Mutations in a nanobody designed against a NIPSNAP domain-containing protein

The target is a NIPSNAP domain-containing protein from Pseudomonadota, or possibly one domain of it.

Target sequence: MIVEERTYTCHAGKSLPYIRAYEAEGLAIQRPILGNLVGYFTTDIGTLNQVVHLWAYDSLADRAARRATLLQHPDWQAYAAKVQPFVLTQENRILVPAPFSPWADGPAY

Starting nanobody, numbered sequentially along the chain: QVQLQESGGGLVQAGGSLRLSCAASGSISSDADMGWYRQAPGKQREFVAISFGGMTDYAGSVKGRFTISRDNAKNTVYLQMNSLEPEDTAVYYCNVMQNDWAYWGQGTQVTVSA

Co-folded model of the target and the binder:
Amino acid sequence: MIVEERTYTCHAGKSLPYIRAYEAEGLAIQRPILGNLVGYFTTDIGTLNQVVHLWAYDSLADRAARRATLLQHPDWQAYAAKVQPFVLTQENRILVPAPFSPWADGPAY
Amino acid sequence: QVQLQESGGGLVQAGGSLRLSCAASGSISSDADMGWYRQAPGKQREFVAISFGGMTDYAGSVKGRFTISRDNAKNTVYLQMNSLEPEDTAVYYCNVMQNDWAYWGQGTQVTVSA
């Protein structure tokens, strides 16, 4: 079990438009393919204009297979091109749940 | 843009070995996902191996037989394929994933004869 944290820093004022576009179009494409959305957030205090989203996978292999399917999907490619202008930078981390984490058993949301 | 060039495919007897190479051109982060996928006739493309951030993982069907390695200085990823079986016959594709974009090579044919 691994959790990928993806952090997108949007241009000033673009994180809400980004979220609205995702809710309207991106979520329906991405969620069935990646499987396990743990959470999707914006920042309120600290570094502004960020979108933080977490996805659970069984392994790096599971993540690789699911992301390859996503990134070659025509509907996702069309969506991604629309929202790319909102995003300034992207970064990620692979997290391993600690034994006491509520997600240690592979949370599903 | 990223462009990928595979090499090393061919015909080999069961039990034999091949080494695939994939050279990437363009700007590649050292943290990019680089990997191998394959597609047998009449089947969907399937995951084989991934190298990401110094970590590796494999499809269950190839664990212990295949080894992925990466040379970041050359932007090249390799797949050492040992103990090949006829069911490993497929077109093998190199893949790079970074910044929510996937880049694919043209594929190289691997054929394993009984």

All structures and changes in binding described here are predicted by computation, and none is measured.

(1) The first variant carries D100Y and A102W, both in CDR3. The binder's D100 forms salt bridges with target R6 and R67 and hydrogen bonds with target Y8 and Q90, while A102 rests against target L71. The pair is predicted to weaken binding greatly, and the starting design remains the best so far. The variant has no reliable placement on the target. Lost charge pairing, crowding by the large rings, or both could be responsible.

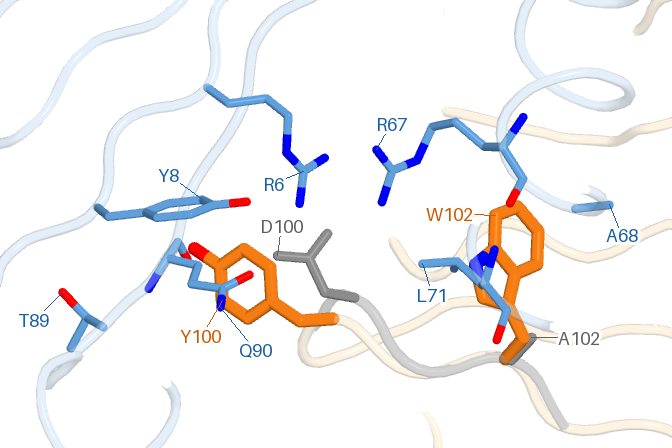
D100Y and A102W, overlaid on the earlier pose near target R6, Y8, R67, L71 and Q90, with old side chains gray, new ones orange and target residues blue. Dashes in these pictures mark polar contacts in a single prediction; the text follows the consensus of the predictions, so the two can differ.

(2) D57K and Y58P alter CDR2. D57 lies against L60 and A61 of a target helix and hydrogen bonds to the A61 backbone, whereas Y58 only grazes A61. Predicted affinity is much lower, and the binding mode is uncertain. Lysine cannot accept a hydrogen bond as aspartate does, and proline may distort the binder's backbone.

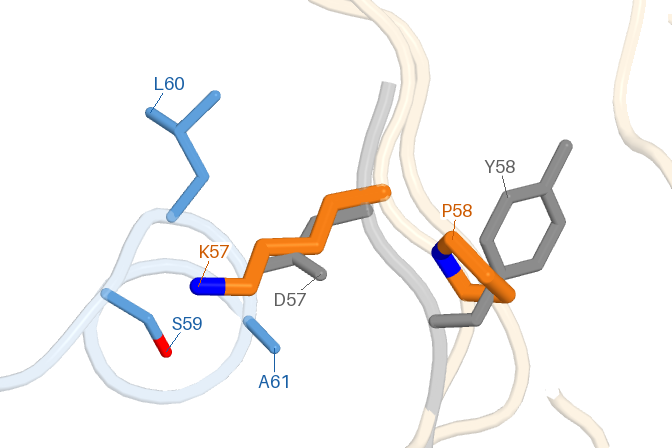
D57K and Y58P, overlaid on the earlier pose beside target S59, L60 and A61.

(3) M55A shortens a CDR2 side chain that contacts target L60 and I94, and D100I replaces the acid paired with target R6 and R67. This variant ranks far lower, with no dependable complex. Alanine offers less hydrophobic surface and isoleucine cannot pair with arginine, so either mutation may contribute.

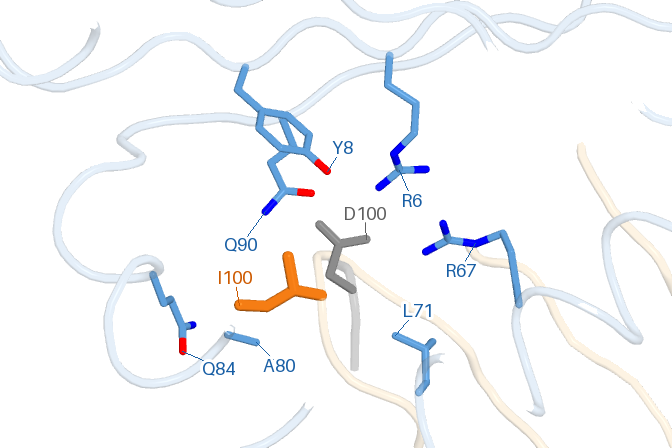
D100I among target R6, Y8, R67, L71 and Q90.

(4) F52Y adds a hydroxyl to the CDR2 ring that meets I94 on a target strand, and D57S shortens the residue bonded to the backbone of target A61. By the model, the variant is much less likely to bind, and its position is unresolved. Although serine can hydrogen bond, it may lack the reach or charge needed here. The effect of the tyrosine cannot be separated out.

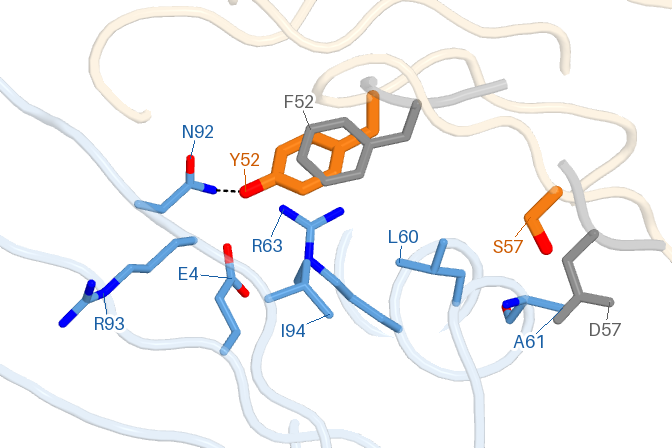
F52Y and D57S near target L60, A61, R63, N92 and I94.

(5) D33Q neutralizes the CDR1 residue that forms a salt bridge with target R63, and I50W enlarges a CDR2 residue seated against target L60 and A64. Predicted binding is sharply reduced, with no credible pose. Glutamine gives up the charge pair, and tryptophan may be too large to fit against the helix.

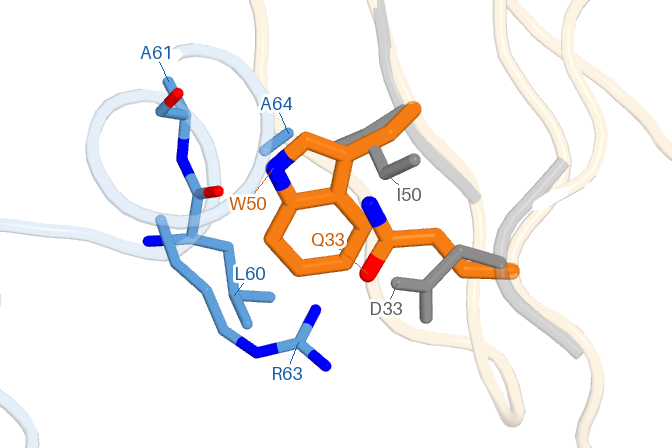
I50W and D33Q, overlaid on the earlier pose beside target L60, A61, R63 and A64.

(6) F52A removes the ring contacting target I94, and D57T replaces the aspartate at target L60 and A61. Together they rank far below the best design so far, and the complex is poorly defined. Threonine, like serine, may be an inadequate substitute for a carboxylate, and alanine probably leaves a gap beside the strand.

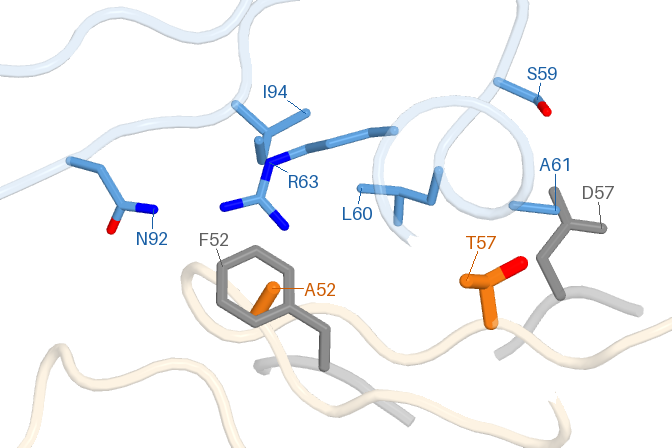
D57T and F52A near target L60, A61, N92 and I94.

(7) M55V changes the methionine spanning target L60 and I94, while D100E lengthens the acid that engages target R6, R67, Y8 and Q90. Predicted affinity is lower. Binder E100 keeps both salt bridges and the hydrogen bond to Y8 but loses Q90, and V55 reaches only L60. The retained charge probably helps preserve the pose, while either lost contact could account for the decline.

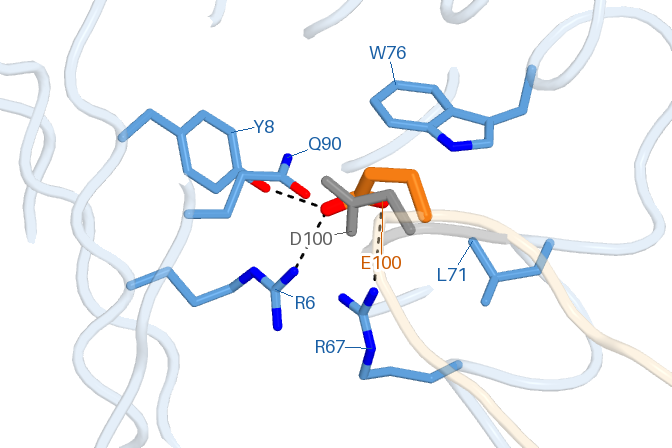
D100E among target R6, Y8, R67, W76 and Q90.

(8) D33L replaces the partner of target R63, and Y58V replaces a residue with only marginal contact to target A61. The model predicts much weaker binding and cannot place the nanobody with confidence. The lost salt bridge is a plausible cause, although valine could also disturb CDR2.

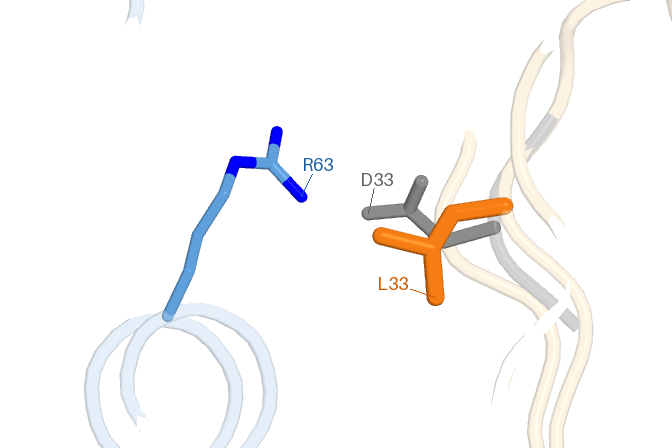
D33L beside target R63.

(9) Y58N, at the fringe of target A61, is combined with D100E, at the site formed by target R6, R67, Y8 and Q90. Predicted binding is essentially unchanged, and the starting design is retained. Binder N58 remains peripheral, and E100 again keeps the arginines and Y8 without Q90. Glutamate thus appears tolerable, which points to M55V as the likelier liability in variant 7.

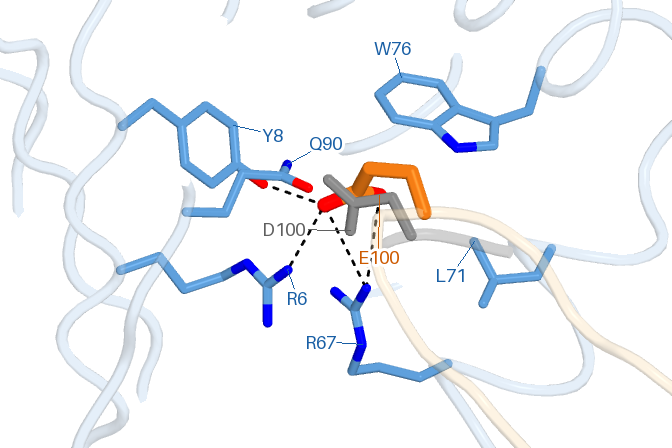
D100E near target R6, Y8, R67, L71 and Q90.

(10) D57I and D100I put isoleucine in place of the acids at the target's A61 backbone and its R6 and R67 side chains. The variant ranks far lower and has no trustworthy pose. Isoleucine can form neither hydrogen bonds nor salt bridges through its side chain, so polar target groups at both sites would probably go unsatisfied.

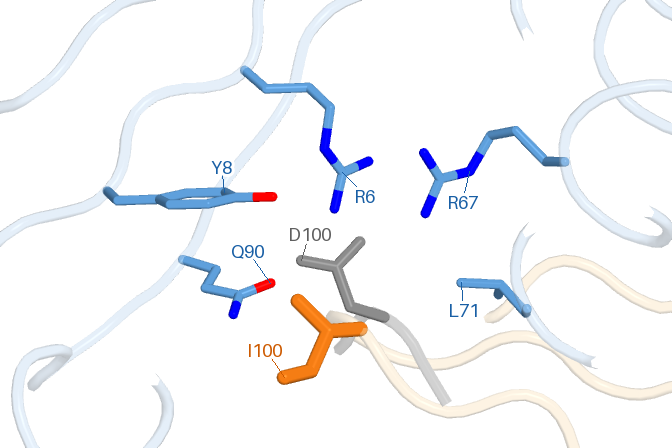
D100I, overlaid on the earlier pose among target R6, Y8, R67 and Q90.

(11) D57S and D100I change the same aspartates, one at target A61 and the other at target R6 and R67. Predicted binding is again greatly reduced, with an uncertain interface. A small polar residue at binder position 57 does not rescue a design that has isoleucine at 100.

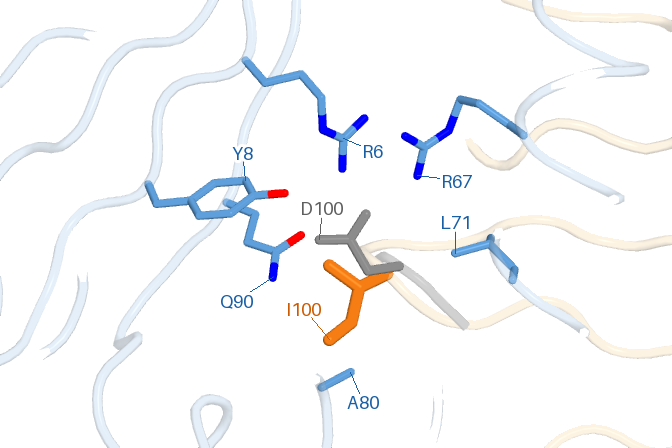
D100I, overlaid on the earlier pose near target R6, Y8, R67, A80 and Q90.

(12) Y58R changes the residue skimming target A61, and D100R reverses the charge facing target R6 and R67. By the model, this variant is far less likely to bind, and no reliable arrangement emerges. Repulsion between the new R100 and the target arginines is a likely reason, though R58 is not tested alone.

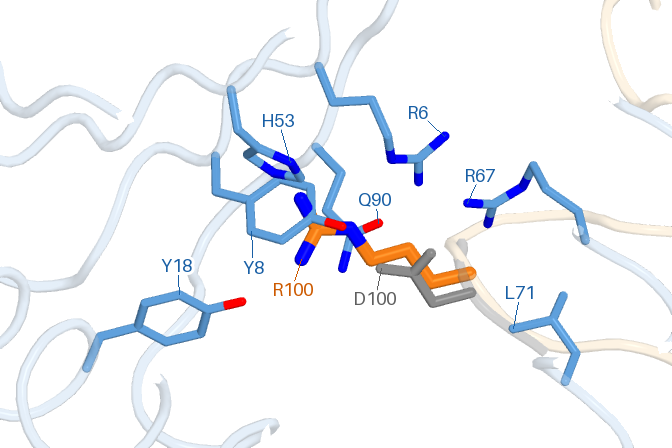
D100R, overlaid on the earlier pose among target R6, Y8, Y18, R67 and Q90.

(13) F52V shrinks the side chain on target I94, and D57N converts the acid at the target's A61 backbone to an amide. Predicted affinity is much lower, and the pose is doubtful. Asparagine nearly matches aspartate in shape, so the charge at 57 may matter, but loss of the ring at 52 is another possible explanation.

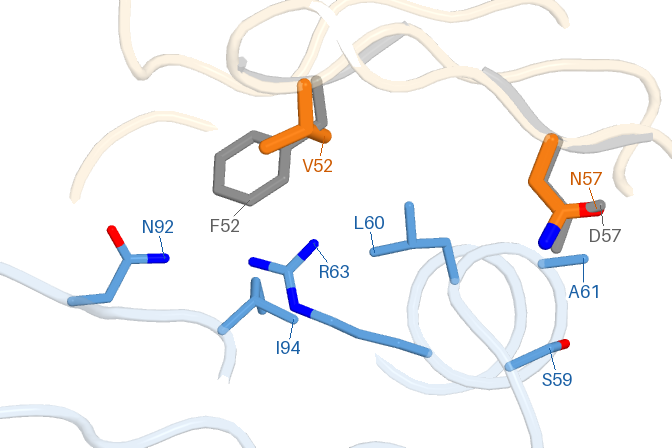
D57N and F52V near target L60, A61, N92 and I94.

(14) D100T replaces the partner of target R6 and R67, and A102L enlarges the residue against target L71. These mutations are predicted to weaken binding severely, leaving no well-defined complex. A hydroxyl probably cannot stand in for the charge, and leucine may crowd the helix.

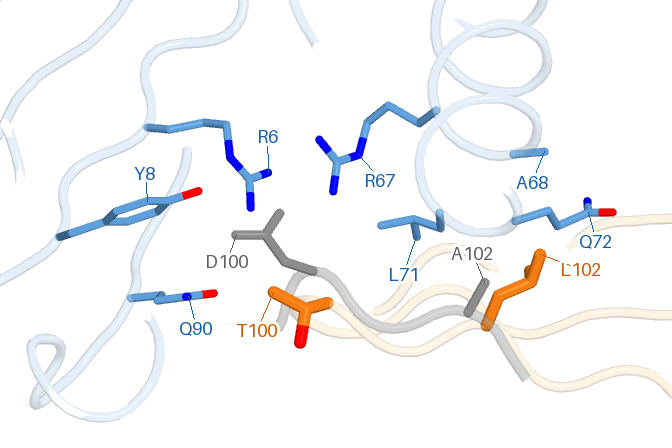
D100T and A102L near target R6, Y8, R67, A68 and L71.

(15) D33I and D100N change the acids paired with target R63 and with target R6 and R67, respectively. The variant ranks far lower, without a dependable pose. Asparagine can still hydrogen bond, but neither new residue offsets the positive charge of this surface.

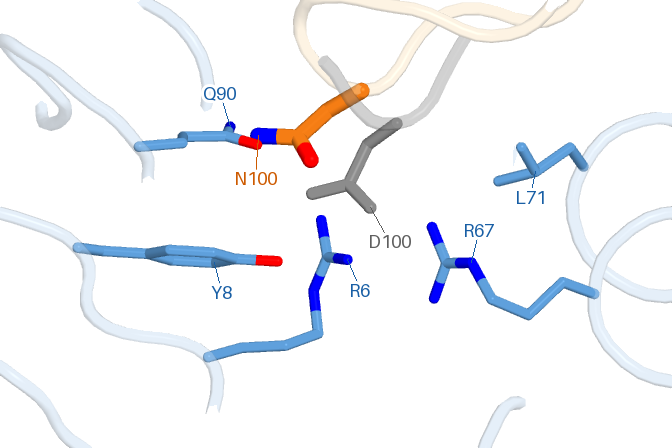
D100N, overlaid on the earlier pose among target R6, Y8, R67 and Q90.

(16) N99W and W101F flank D100 in CDR3. N99 scarcely reaches target Q90, and W101 only brushes target L71 and Q84. Predicted binding is improved, and this variant becomes the best design so far. Binder W99 lies against target V87, T89 and Q90, with backbone hydrogen bonds to target R6 and R67, while F101 settles on helical target residues A80 and Q84. D100 loses its salt bridge with R67 and its hydrogen bond to Q90. The added packing apparently outweighs these losses, although the share of each mutation is unknown.

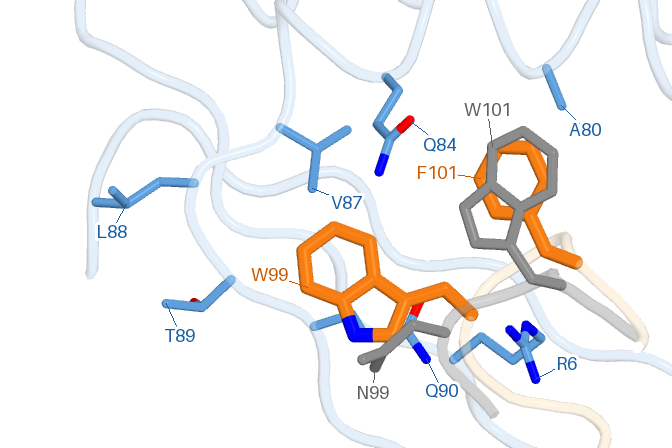
N99W and W101F near target R6, A80, Q84, V87, T89 and Q90.

(17) F52H and A102G are added to variant 16, in which F52 contacts target N92 and I94 and A102 contacts target L71. The pair is predicted to strengthen binding, and both mutations are carried forward. Binder H52 stays on I94 and hydrogen bonds to N92, while G102 nearly loses touch with L71. W99 shifts from target V87 and T89 toward R6, E91 and N92. Histidine plausibly suits a strand with neighbouring polar and hydrophobic side chains, and glycine may let CDR3 adjust, but neither effect is isolated.

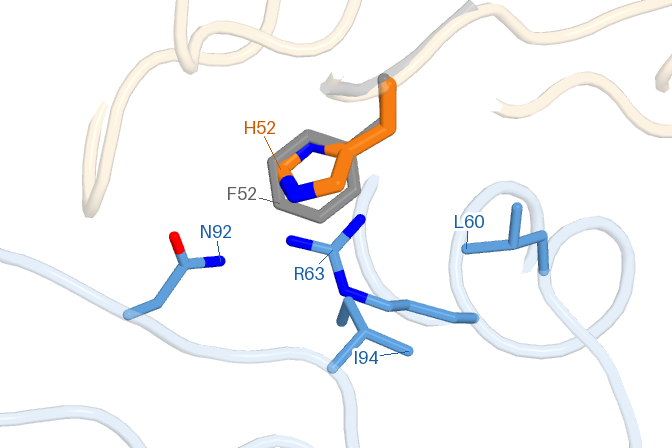
F52H near target L60, R63, N92 and I94.

(18) F101K and G102Y are made in variant 17, where F101 covers target A80, A81 and Q84 and G102 sits at the edge of target L71. Predicted affinity is much lower, so variant 17 stands. Binder K101 leaves that patch and only grazes L71, while Y102 meets target A68. W99 gains contact with target Y8, but D33 loses a salt bridge it had acquired with target R67. Framework residue Y37 loses both its hydrogen bond to the target's A64 backbone and its contact with A68. Lysine probably suits the alanine-rich patch poorly, and the tyrosine may displace Y37 from the helix.

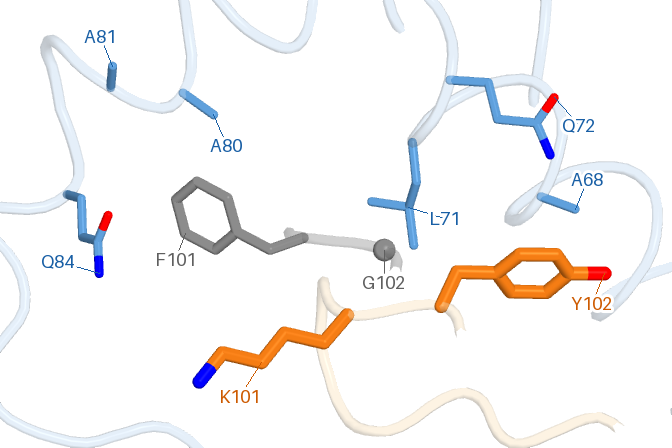
F101K and G102Y near target A68, L71, A80, A81 and Q84.

(19) D33L and D100V are also made in variant 17. There, D33 pairs with target R63 and R67, and D100 pairs with target R6, hydrogen bonds to Y8 and lies against Y8 and W76, with a backbone hydrogen bond to W76. Predicted binding is greatly reduced, and the pose is unreliable. The aromatic contacts of CDR3 apparently cannot compensate for removing both acids.

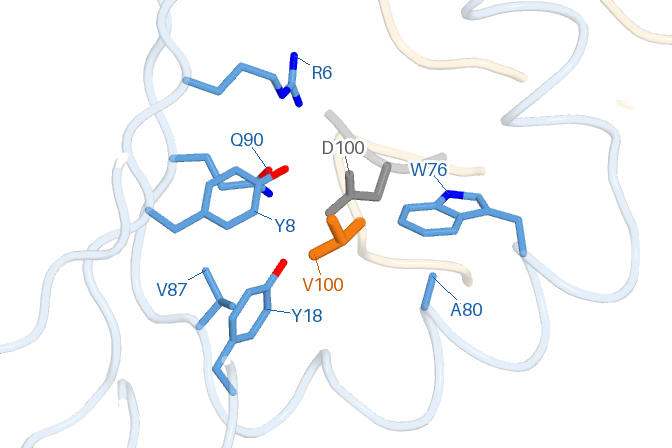
D100V among target R6, Y8, Y18, W76 and Q90.

The best design overall is variant 17, which carries F52H, N99W, W101F and A102G. It ranks far higher than the starting design, and its interface is predicted with confidence.

Final nanobody: QVQLQESGGGLVQAGGSLRLSCAASGSISSDADMGWYRQAPGKQREFVAISHGGMTDYAGSVKGRFTISRDNAKNTVYLQMNSLEPEDTAVYYCNVMQWDFGYWGQGTQVTVSA

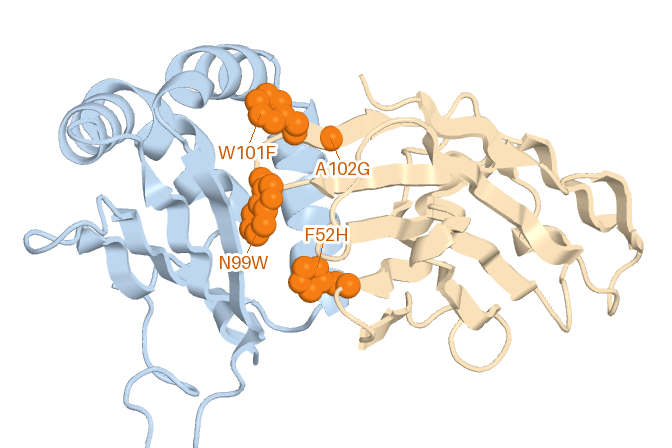
The final complex, with the target pale blue, the binder pale orange and side chains that differ from the start shown as orange spheres.

The predictions favor a binder that meets this target's arginines with acids: D33 at R63 and R67, and D100 at R6, with glutamate apparently tolerated at 100 in the starting design. They also favor binder D57, which hydrogen bonds to the backbone of target L60 and A61. Every variant that removes one of these charges ranks far lower, although each carries a second mutation.

Around the acids, the predictions favor close packing. Binder Y37, F47, I50, M55, M97 and W104 cover the helical target surface from L60 to L71. Tryptophan at 99 suits the strand residues R6 and Q90 to N92, phenylalanine at 101 suits target A80, A81 and Q84, and histidine at 52 offers both a hydrogen bond to target N92 and a ring against I94. Position 102 appears best kept small, while 58 contributes little direct contact. The changes to avoid, by these predictions, are neutral or positive residues at 33, 57 and 100 and, more tentatively, added bulk at 50 or 102, shorter side chains at 55 and lysine at 101.